# Nanobody variants against an archaeal DUF86 protein

The starting design is a 120-residue nanobody that sits across a helical surface of a DUF86 domain-containing protein from Archaea.

Target sequence: MGLNKQLRDVLEQLIDDTIMQSADFVNIARSFRPLVSNDADFALGIAVGEIIGGFYNYFTVMNRRVMNQEELLEMYYIIRGRAEEMKRAILGT

Starting nanobody: QVQLVESGGALVQPGGSLRLSCAASGFAVSKFGMSWYRQAPGKEREWVAAIRSYGGKTSYEDSVKGRFTISRDDARNTVYLQMNSLKPEDTAVYYCARLNSAFGFLSLYWGQGTQVTVSS

Computed backbone of the complex, before any changes:
């Protein structure tokens, strides 16, 4: 009822790609000092924002419609389920 | 300069097997999500299988699961699709694709395709 297998695979791959680019997000976060006090949380926010924006646009282009509520909730669930992994990658930078 | 060149398509009988290759240049296949799509005459291009970057987790469309296997050889920079127990409905042009992600944009880079025909 939510995302199909292909779309889940794309979302998971996008999360993997984002983890591999953790240093970029940390560098962006540091450039906002002293406005931003917690570099890791800000970097995680940037990473999650990129995933949401990129996937939403991809879904819309590929399916010629926007995600419905169930699809949106599954996207958030998958991202949330990998948030600790993303933060660990950021902190290990 | 990114290139994907599919090969190995052929005419085979039902129940037969075939291995497709996707030779990549301009990037390392291990660093990207790679996938196979197919397009039968008069139909839209459909997803068949994917292999994730690093780690190599695979996923398959239900109609091919158990019959097709996606894999890659990082040393040869090549992605494979092993197709077993082929059926006439598997007849299609098969395309290799790379998932391209950049800030705010996801897209697919496509190869030229290779024809697979399953008929008696």
């Amino acid at each position: 009822m939510g995302l199909n297998k292909q779309l889940r695979d794309v979302l998971e791959q996008l999360i993997d790609d984002t983890i591999m680019q953790s240093a970029d997000f940390v560098n962006i976060a540091r450039s906002f000092r002293p406005l931003v006090s917690n570099d890791a949380d800000f970097a995680l926010g940037i990473a999650v924002g990129e995933i949401i924006g990129g996937f939403y646009n991809y879904f819309t282009v590929m399916n010629r419609r926007v995600m419905n509520q169930e699809e949106l909730l599954e996207m958030y669930y998958i991202i949330r389920g990998r948030a600790e992994e993303m933060k660990r990658a950021i902190l290990g930078t | 300069q990114v290139q994907l060149v599919e090969s190995g398509g052929a005419l085979v009988q039902p129940g037969g097997s075939l291995r497709l290759s996707c030779a990549a240049s301009g990037f390392a296949v291990s660093k990207f999500g790679m996938s196979w799509y197919r397009q039968a005459p008069g139909k839209e291009r459909e997803w068949v299988a994917a292999i994730r970057s690093y780690g190599g987790k695979t996923s398959y469309e239900d109609s091919v699961k158990g019959r097709f296997t996606i894999s890659r050889d990082d040393a040869r920079n090549t992605v494979y699709l092993q197709m077993n127990s082929l059926k006439p409905e598997d007849t299609a042009v098969y395309y290799c694709a790379r998932l391209n992600s950049a800030f705010g944009f996801l897209s697919l880079y496509w190869g030229q395709g290779t024809q697979v025909t399953v008929s008696s």

Every complex described here is a computed model, and every outcome is a prediction rather than a measurement. Residues are numbered sequentially along each chain, not by an antibody scheme.

The nanobody's framework meets the start of the target chain: Tyr37 hydrogen-bonds to target Gln6, Trp47 lies against Lys5 and Gln6, and Asp62 forms a salt bridge with Lys5. In CDR2, Arg52 pairs with target Asp16, Ser53 and Ser59 hydrogen-bond to Gln13 and Asp9 respectively, and Tyr54 rests on Met20. CDR3 contributes Leu99, Ser101, Phe103 and Leu106. This is the initial working design, which gives way whenever a candidate built from it ranks higher.

## CDR2 and the neighboring loops

The candidate carrying S53R ranks far lower than the working design. Ser53 hydrogen-bonds to target Gln13 through both backbone and side chain, and arginine exchanges its small hydroxyl for a long, charged group. Losing that close fit may matter here, but the new complex is too uncertain to show where the arginine goes.

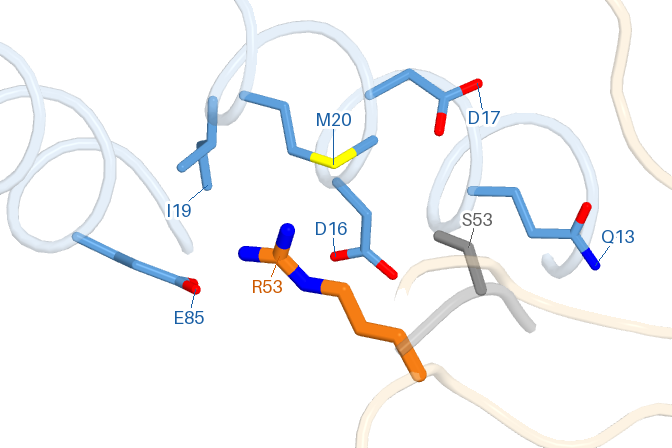
S53R beside target Gln13, Asp16, Asp17 and Met20, with the old side chain in gray, the new one in orange and target residues in blue. These views use one predicted model apiece and draw its polar contacts as dashes; the text goes by what most predictions agree on, which may be fewer bonds.

S53N together with L106D also ranks far lower. Asparagine alters the hydrogen-bonding geometry at target Gln13, while aspartate puts a charge where leucine lies against target Leu14 and Tyr58. Burying a carboxylate is usually costly, although without a reliable placement neither replacement can be singled out.

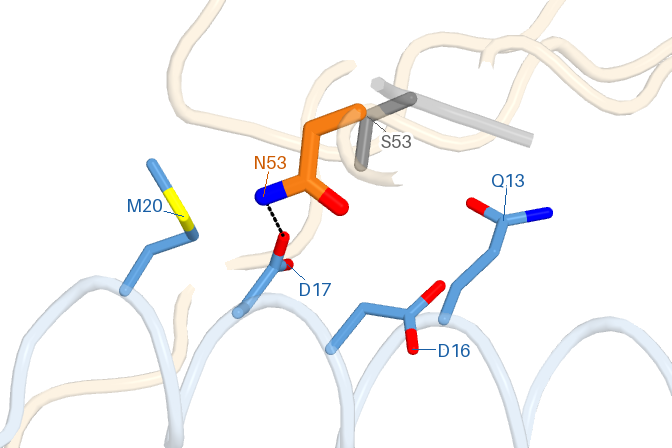
S53N with target Gln13, Asp16, Asp17 and Met20.

With F32I in CDR1, the design ranks lower. Phe32 only grazes target Gln13, and isoleucine is similarly marginal at Asp17. Elsewhere, binder Arg52 gains packing against Asp16, Ser53 a hydrogen bond to Asp17, and Tyr60 a backbone hydrogen bond to Lys5. These added contacts do not explain the decline.

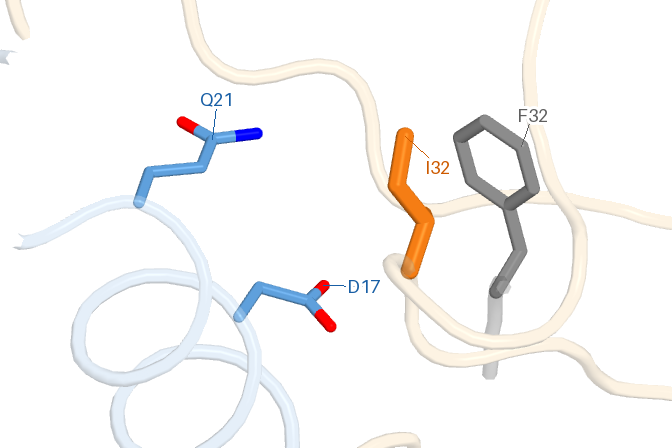
F32I near target Asp17 and Gln21.

L106H on its own ranks far lower. Leucine offers a nonpolar surface to target Leu14 and Tyr58, whereas histidine brings a flat, polar ring. The variant has no dependable bound arrangement, but this single replacement suggests that the patch prefers an aliphatic side chain.

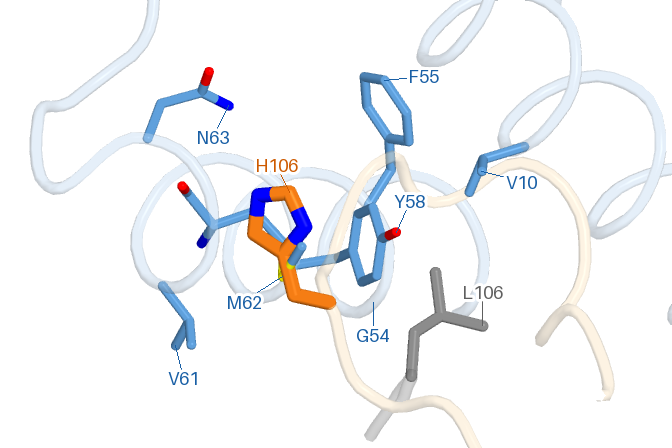
L106H overlaid on the working design's pose, among target Val10, Gly54, Phe55 and Tyr58.

Combining R52F and S53I gives a much lower rank. Arg52 lies along target Glu12 and Gln13 and forms a salt bridge with Asp16, while Ser53 bonds to Gln13. Hydrophobic side chains can supply neither the charge nor the hydroxyl, a plausible mismatch with this polar stretch, though their actual contacts remain unresolved.

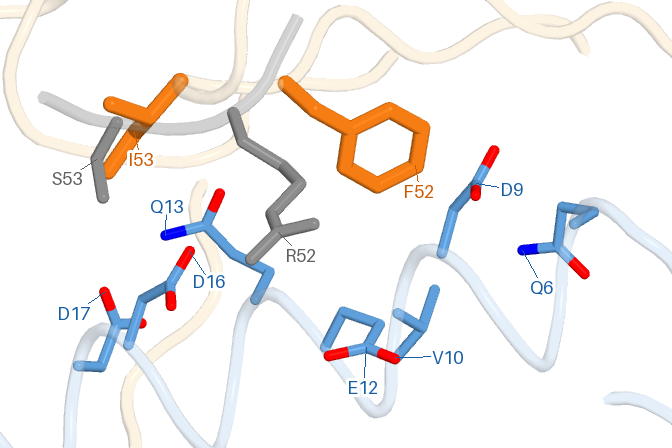
R52F and S53I facing target Asp9, Glu12, Gln13, Asp16 and Asp17.

The pair R52A and L99W ranks far below the working design. Alanine cannot keep the salt bridge to target Asp16, and tryptophan needs more room than the leucine lodged against Val10 and Gln13. Either could be responsible, and the modeled complex is too doubtful to distinguish them.

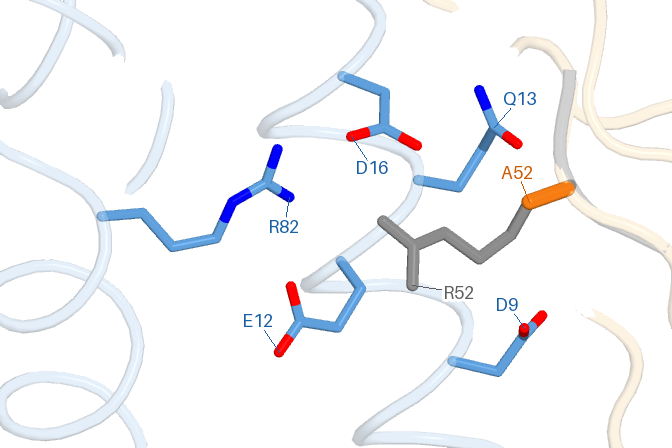
R52A overlaid on the working design's pose, with target Glu12, Gln13, Asp16 and Arg82.

## Around target Gln13, Asp17 and Glu50

S53R with S101K ranks higher, and both replacements enter the working design. Ser101 makes a hydrogen bond to target Asp17. Lysine instead stretches along Leu14, Asp17, Thr18 and Gln21, hydrogen-bonds to Gln21 and forms a salt bridge with Glu50. Arg53 trades the serine's bonds to Gln13 for packing against Asp16.

Other binder contacts shift: Phe32 takes over from Tyr54 at target Met20, Leu99 reaches Leu14, Arg52 leaves Gln13, and Ser59 loses its bond to Asp9. Because S53R alone ranks far lower, the lysine makes the difference in this background, probably by pairing a long nonpolar stem with a charge that reaches Glu50.

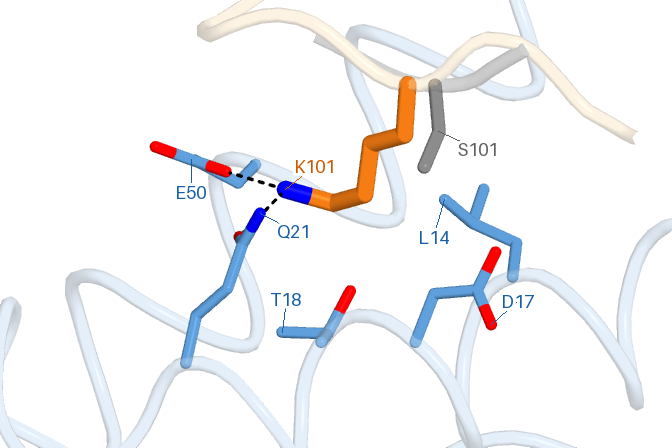
S101K among target Leu14, Asp17, Thr18, Gln21 and Glu50.

A candidate with G33A and R53A ranks far lower. Gly33 sits at the edge of contact with target Gln13, where alanine adds a methyl group and restricts the backbone. Shortening Arg53 removes the chain that leans on Asp16. No trustworthy placement emerges, and the two effects cannot be separated.

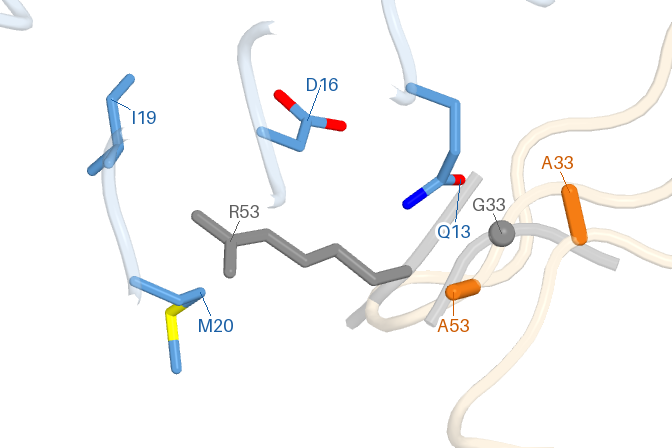
R53A and G33A with target Gln13, Asp16, Ile19 and Met20.

L99N plus L106I falls far lower in rank. Leu99 now rests against target Gln13 and Leu14, and Leu106 against Leu14, Gly54 and Tyr58. Asparagine adds polarity and isoleucine moves the branch point, so either might disturb the packing around Leu14. The variant's own geometry is too uncertain to confirm this.

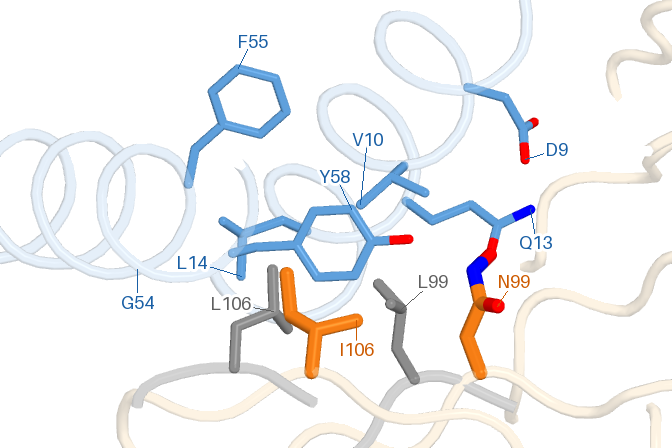
L106I and L99N beside target Val10, Gln13, Leu14, Gly54 and Tyr58.

K31Y paired with L99W likewise ranks far lower. Lys31 only brushes target Met20, whereas Leu99 is seated against Gln13 and Leu14. Neither candidate containing Trp99 settles convincingly on the target, which hints at crowding, but each carries another replacement as well.

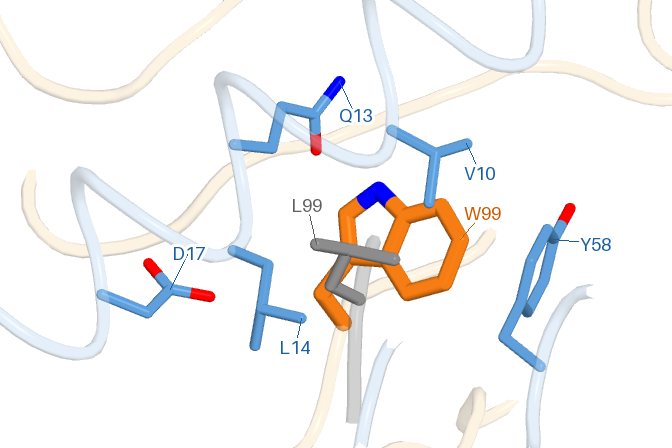
L99W with target Val10, Gln13, Leu14, Asp17 and Tyr58.

The single replacement G33L ranks lower. Where glycine scarcely reaches target Gln13, leucine presses against both Asp9 and Gln13. Binder Arg52 also meets Asp9, and Arg53 exchanges its Asp16 packing for a backbone hydrogen bond to Gln13 and a salt bridge with Asp17. Phe32 loses target Met20. The extra bulk appears to rearrange its neighbors at a cost that the new contacts do not repay.

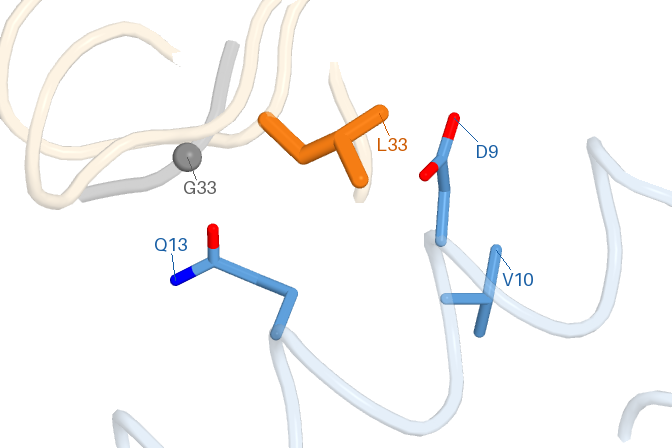
G33L next to target Asp9, Val10 and Gln13.

## CDR3 beside target Tyr58

S107L ranks far lower than the working design. Ser107 has only a glancing contact with target Tyr58, and the leucine variant cannot be placed reliably, so contacts leave the large drop unexplained. An effect on the shape of CDR3 is possible.

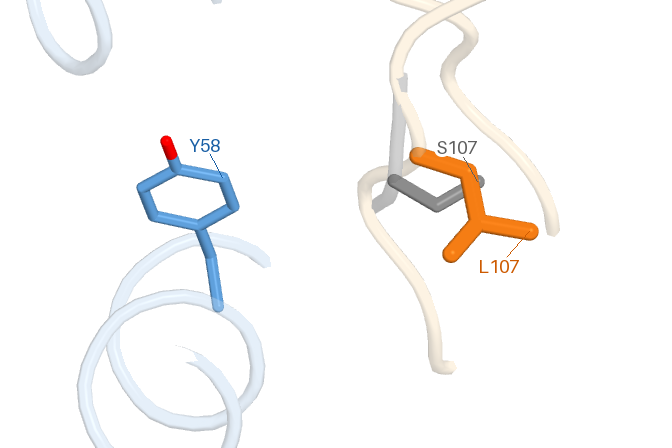
S107L beside target Tyr58.

For L106M, the rank is lower. Methionine meets the same target residues as leucine, namely Leu14, Gly54 and Tyr58, and binder Arg53 gains contact with Met20. Nothing in those contacts accounts for the loss. Leucine's particular shape may fit better, and the more flexible methionine may cost more to hold still.

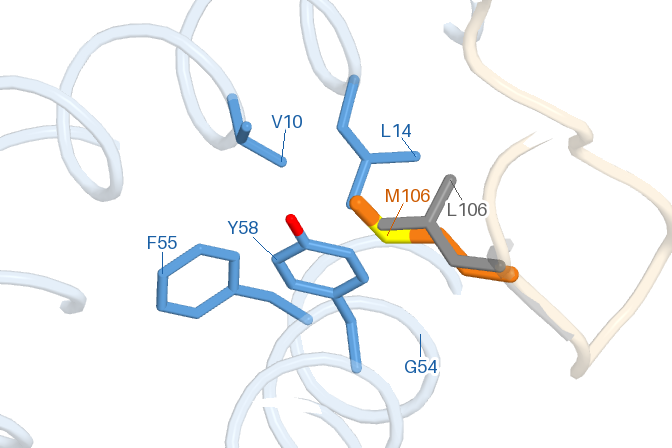
L106M among target Val10, Leu14, Gly54, Phe55 and Tyr58.

F105Y and L108W together rank higher and are carried forward. Leu108 hardly reaches target Tyr58, but tryptophan covers Val10 and hydrogen-bonds to Tyr58, a role suited to its broad ring and NH donor. Phe105 skims target Asn57, while Tyr105 has no persistent target contact. The contacts point toward Trp108, though no candidate tests either replacement alone.

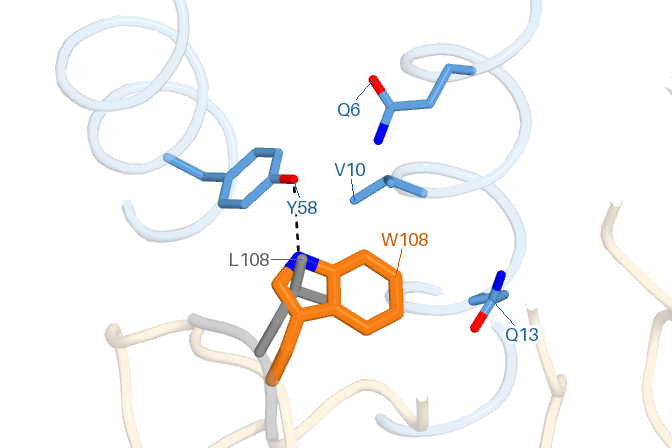
L108W with target Gln6, Val10, Gln13 and Tyr58.

## The acidic surfaces facing CDR2 and CDR3

A50K sends the rank far lower. Ala50 sits just within reach of target Asp9 and Gln13. A lysine might seem to complement the aspartate, yet the variant has no well-defined position on the target. There may be too little space here for a long, charged side chain.

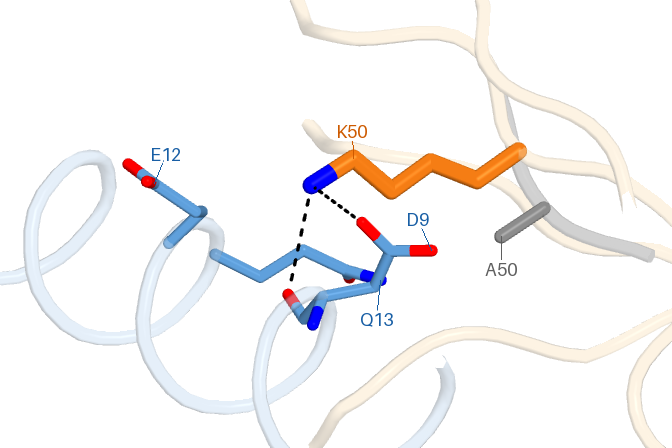
A50K near target Asp9, Glu12 and Gln13.

R53S with K101S, which restores both starting serines, ranks lower. In the working design, Arg53 lies against target Asp16, forms a salt bridge with it and hydrogen-bonds to its backbone, while Lys101 extends to Gln21 and Glu50. Ser53 only grazes Asp16, Ser101 does the same at Leu14 and Asp17, and binder Phe32 loses Met20. The serines apparently lack the reach and charge of the basic pair.

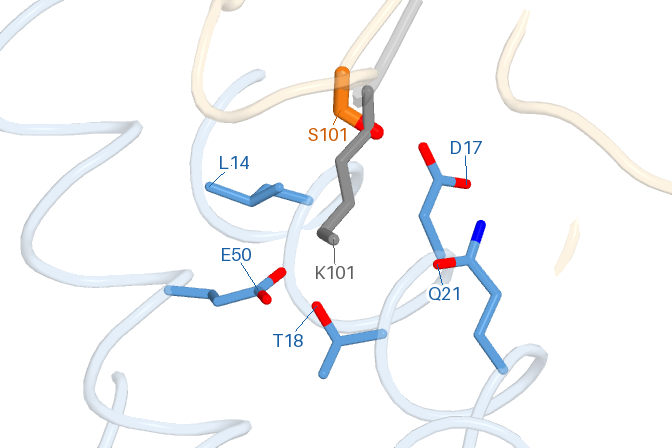
K101S with target Leu14, Asp17, Thr18, Gln21 and Glu50.

The candidate combining L99Q and G104H ranks lower. Gln99 gives up leucine's packing against target Gln13 and Leu14, instead contacting Val10 and hydrogen-bonding to its backbone. His104, like glycine, stays peripheral near Glu50 and Gly54. Binder Tyr37 loses its bond to Gln6, and Arg53 loses its Asp16 salt bridge while gaining contact with Met20. These losses may outweigh the gains, although either replacement could cause them.

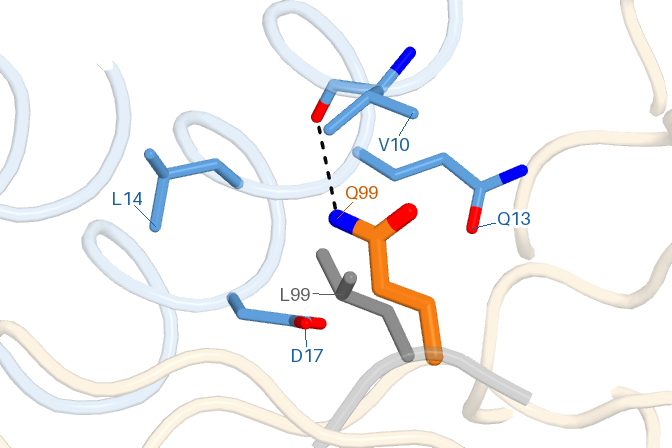
L99Q beside target Val10, Gln13, Leu14 and Asp17.

With R53H and K101Y, the design ranks far lower. His53 rests on target Met20 instead of pairing with Asp16. Tyr101 meets Leu14 and Gly54 and bonds to the backbone of Glu50, but lacks lysine's salt bridge and its bond to Gln21. Packing also disappears between binder Phe32 and Met20, Phe103 and Glu50, and Leu106 and Gly54. Together, the rings seem poor substitutes for flexible, positive side chains on this acidic surface.

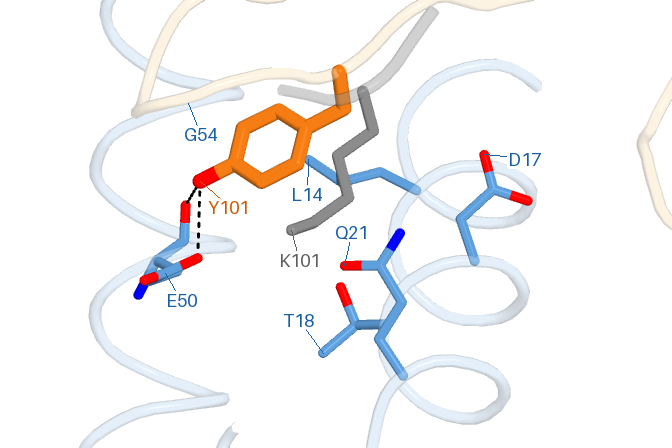
K101Y among target Leu14, Asp17, Gln21, Glu50 and Gly54.

F103Q ranks higher and joins the working design. Phe103 lies against target Glu50, whereas glutamine makes only a faint contact there, and binder Lys101 loses its packing against Gln21. Reduced contact does not itself explain the improvement. One possibility is that a polar amide is easier to accommodate beside a carboxylate than a hydrophobic ring.

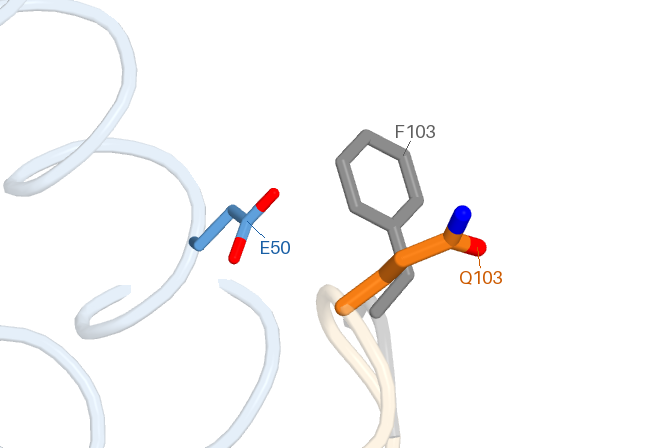
F103Q beside target Glu50.

## The interface as a whole

The best design overall carries S53R, S101K, F103Q, F105Y and L108W. It ranks far higher than the start, and its interface is predicted with confidence.

Final nanobody: QVQLVESGGALVQPGGSLRLSCAASGFAVSKFGMSWYRQAPGKEREWVAAIRRYGGKTSYEDSVKGRFTISRDDARNTVYLQMNSLKPEDTAVYYCARLNKAQGYLSWYWGQGTQVTVSS

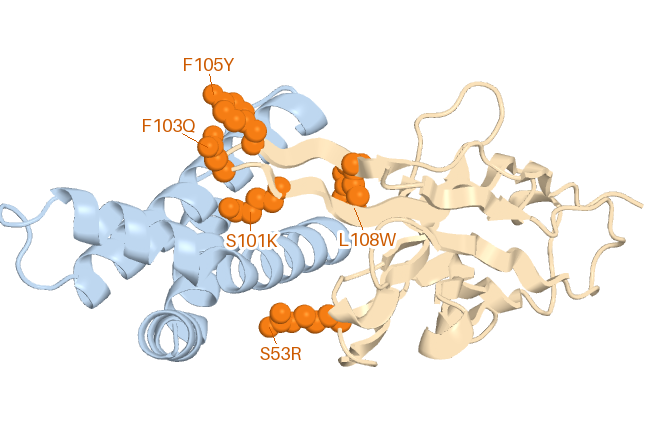
The final complex, with the target in pale blue, the binder in pale orange and side chains that differ from the start as orange spheres.

The predictions favor long, positive side chains placed where they can reach the target's acids. Binder Arg52 pairs with Glu12 and Asp16, Arg53 with Asp16, and Lys101 with Glu50 while also hydrogen-bonding to Gln21. Both arginines lie near the like charge of target Arg82, and Arg53 is supported only in the company of Lys101.

Beside these charges, the models favor leucines at binder positions 99 and 106, both against target Leu14, and tryptophan at 108 spanning Val10 and Tyr58, tested together with Tyr105. Glutamine is preferred to phenylalanine at 103. In CDR1, Phe32 covers target Met20 and Ser35 hydrogen-bonds to Gln13. The framework completes the modeled interface, with Tyr37, Trp47 and Asp62 around target Lys5 and Gln6, and Glu44 paired with Arg64, though no candidate varies these framework residues.

The predictions disfavor leucine at binder positions 33 and 107 and lysine at 50, where small residues fare better despite making little contact. They also disfavor replacing Leu106, even with methionine, and every tested combination that replaces Arg52 or Leu99. For predicted binding, this target is best served by flexible basic residues over its acids, closely fitted leucines at its nonpolar patch, and small side chains kept small around them.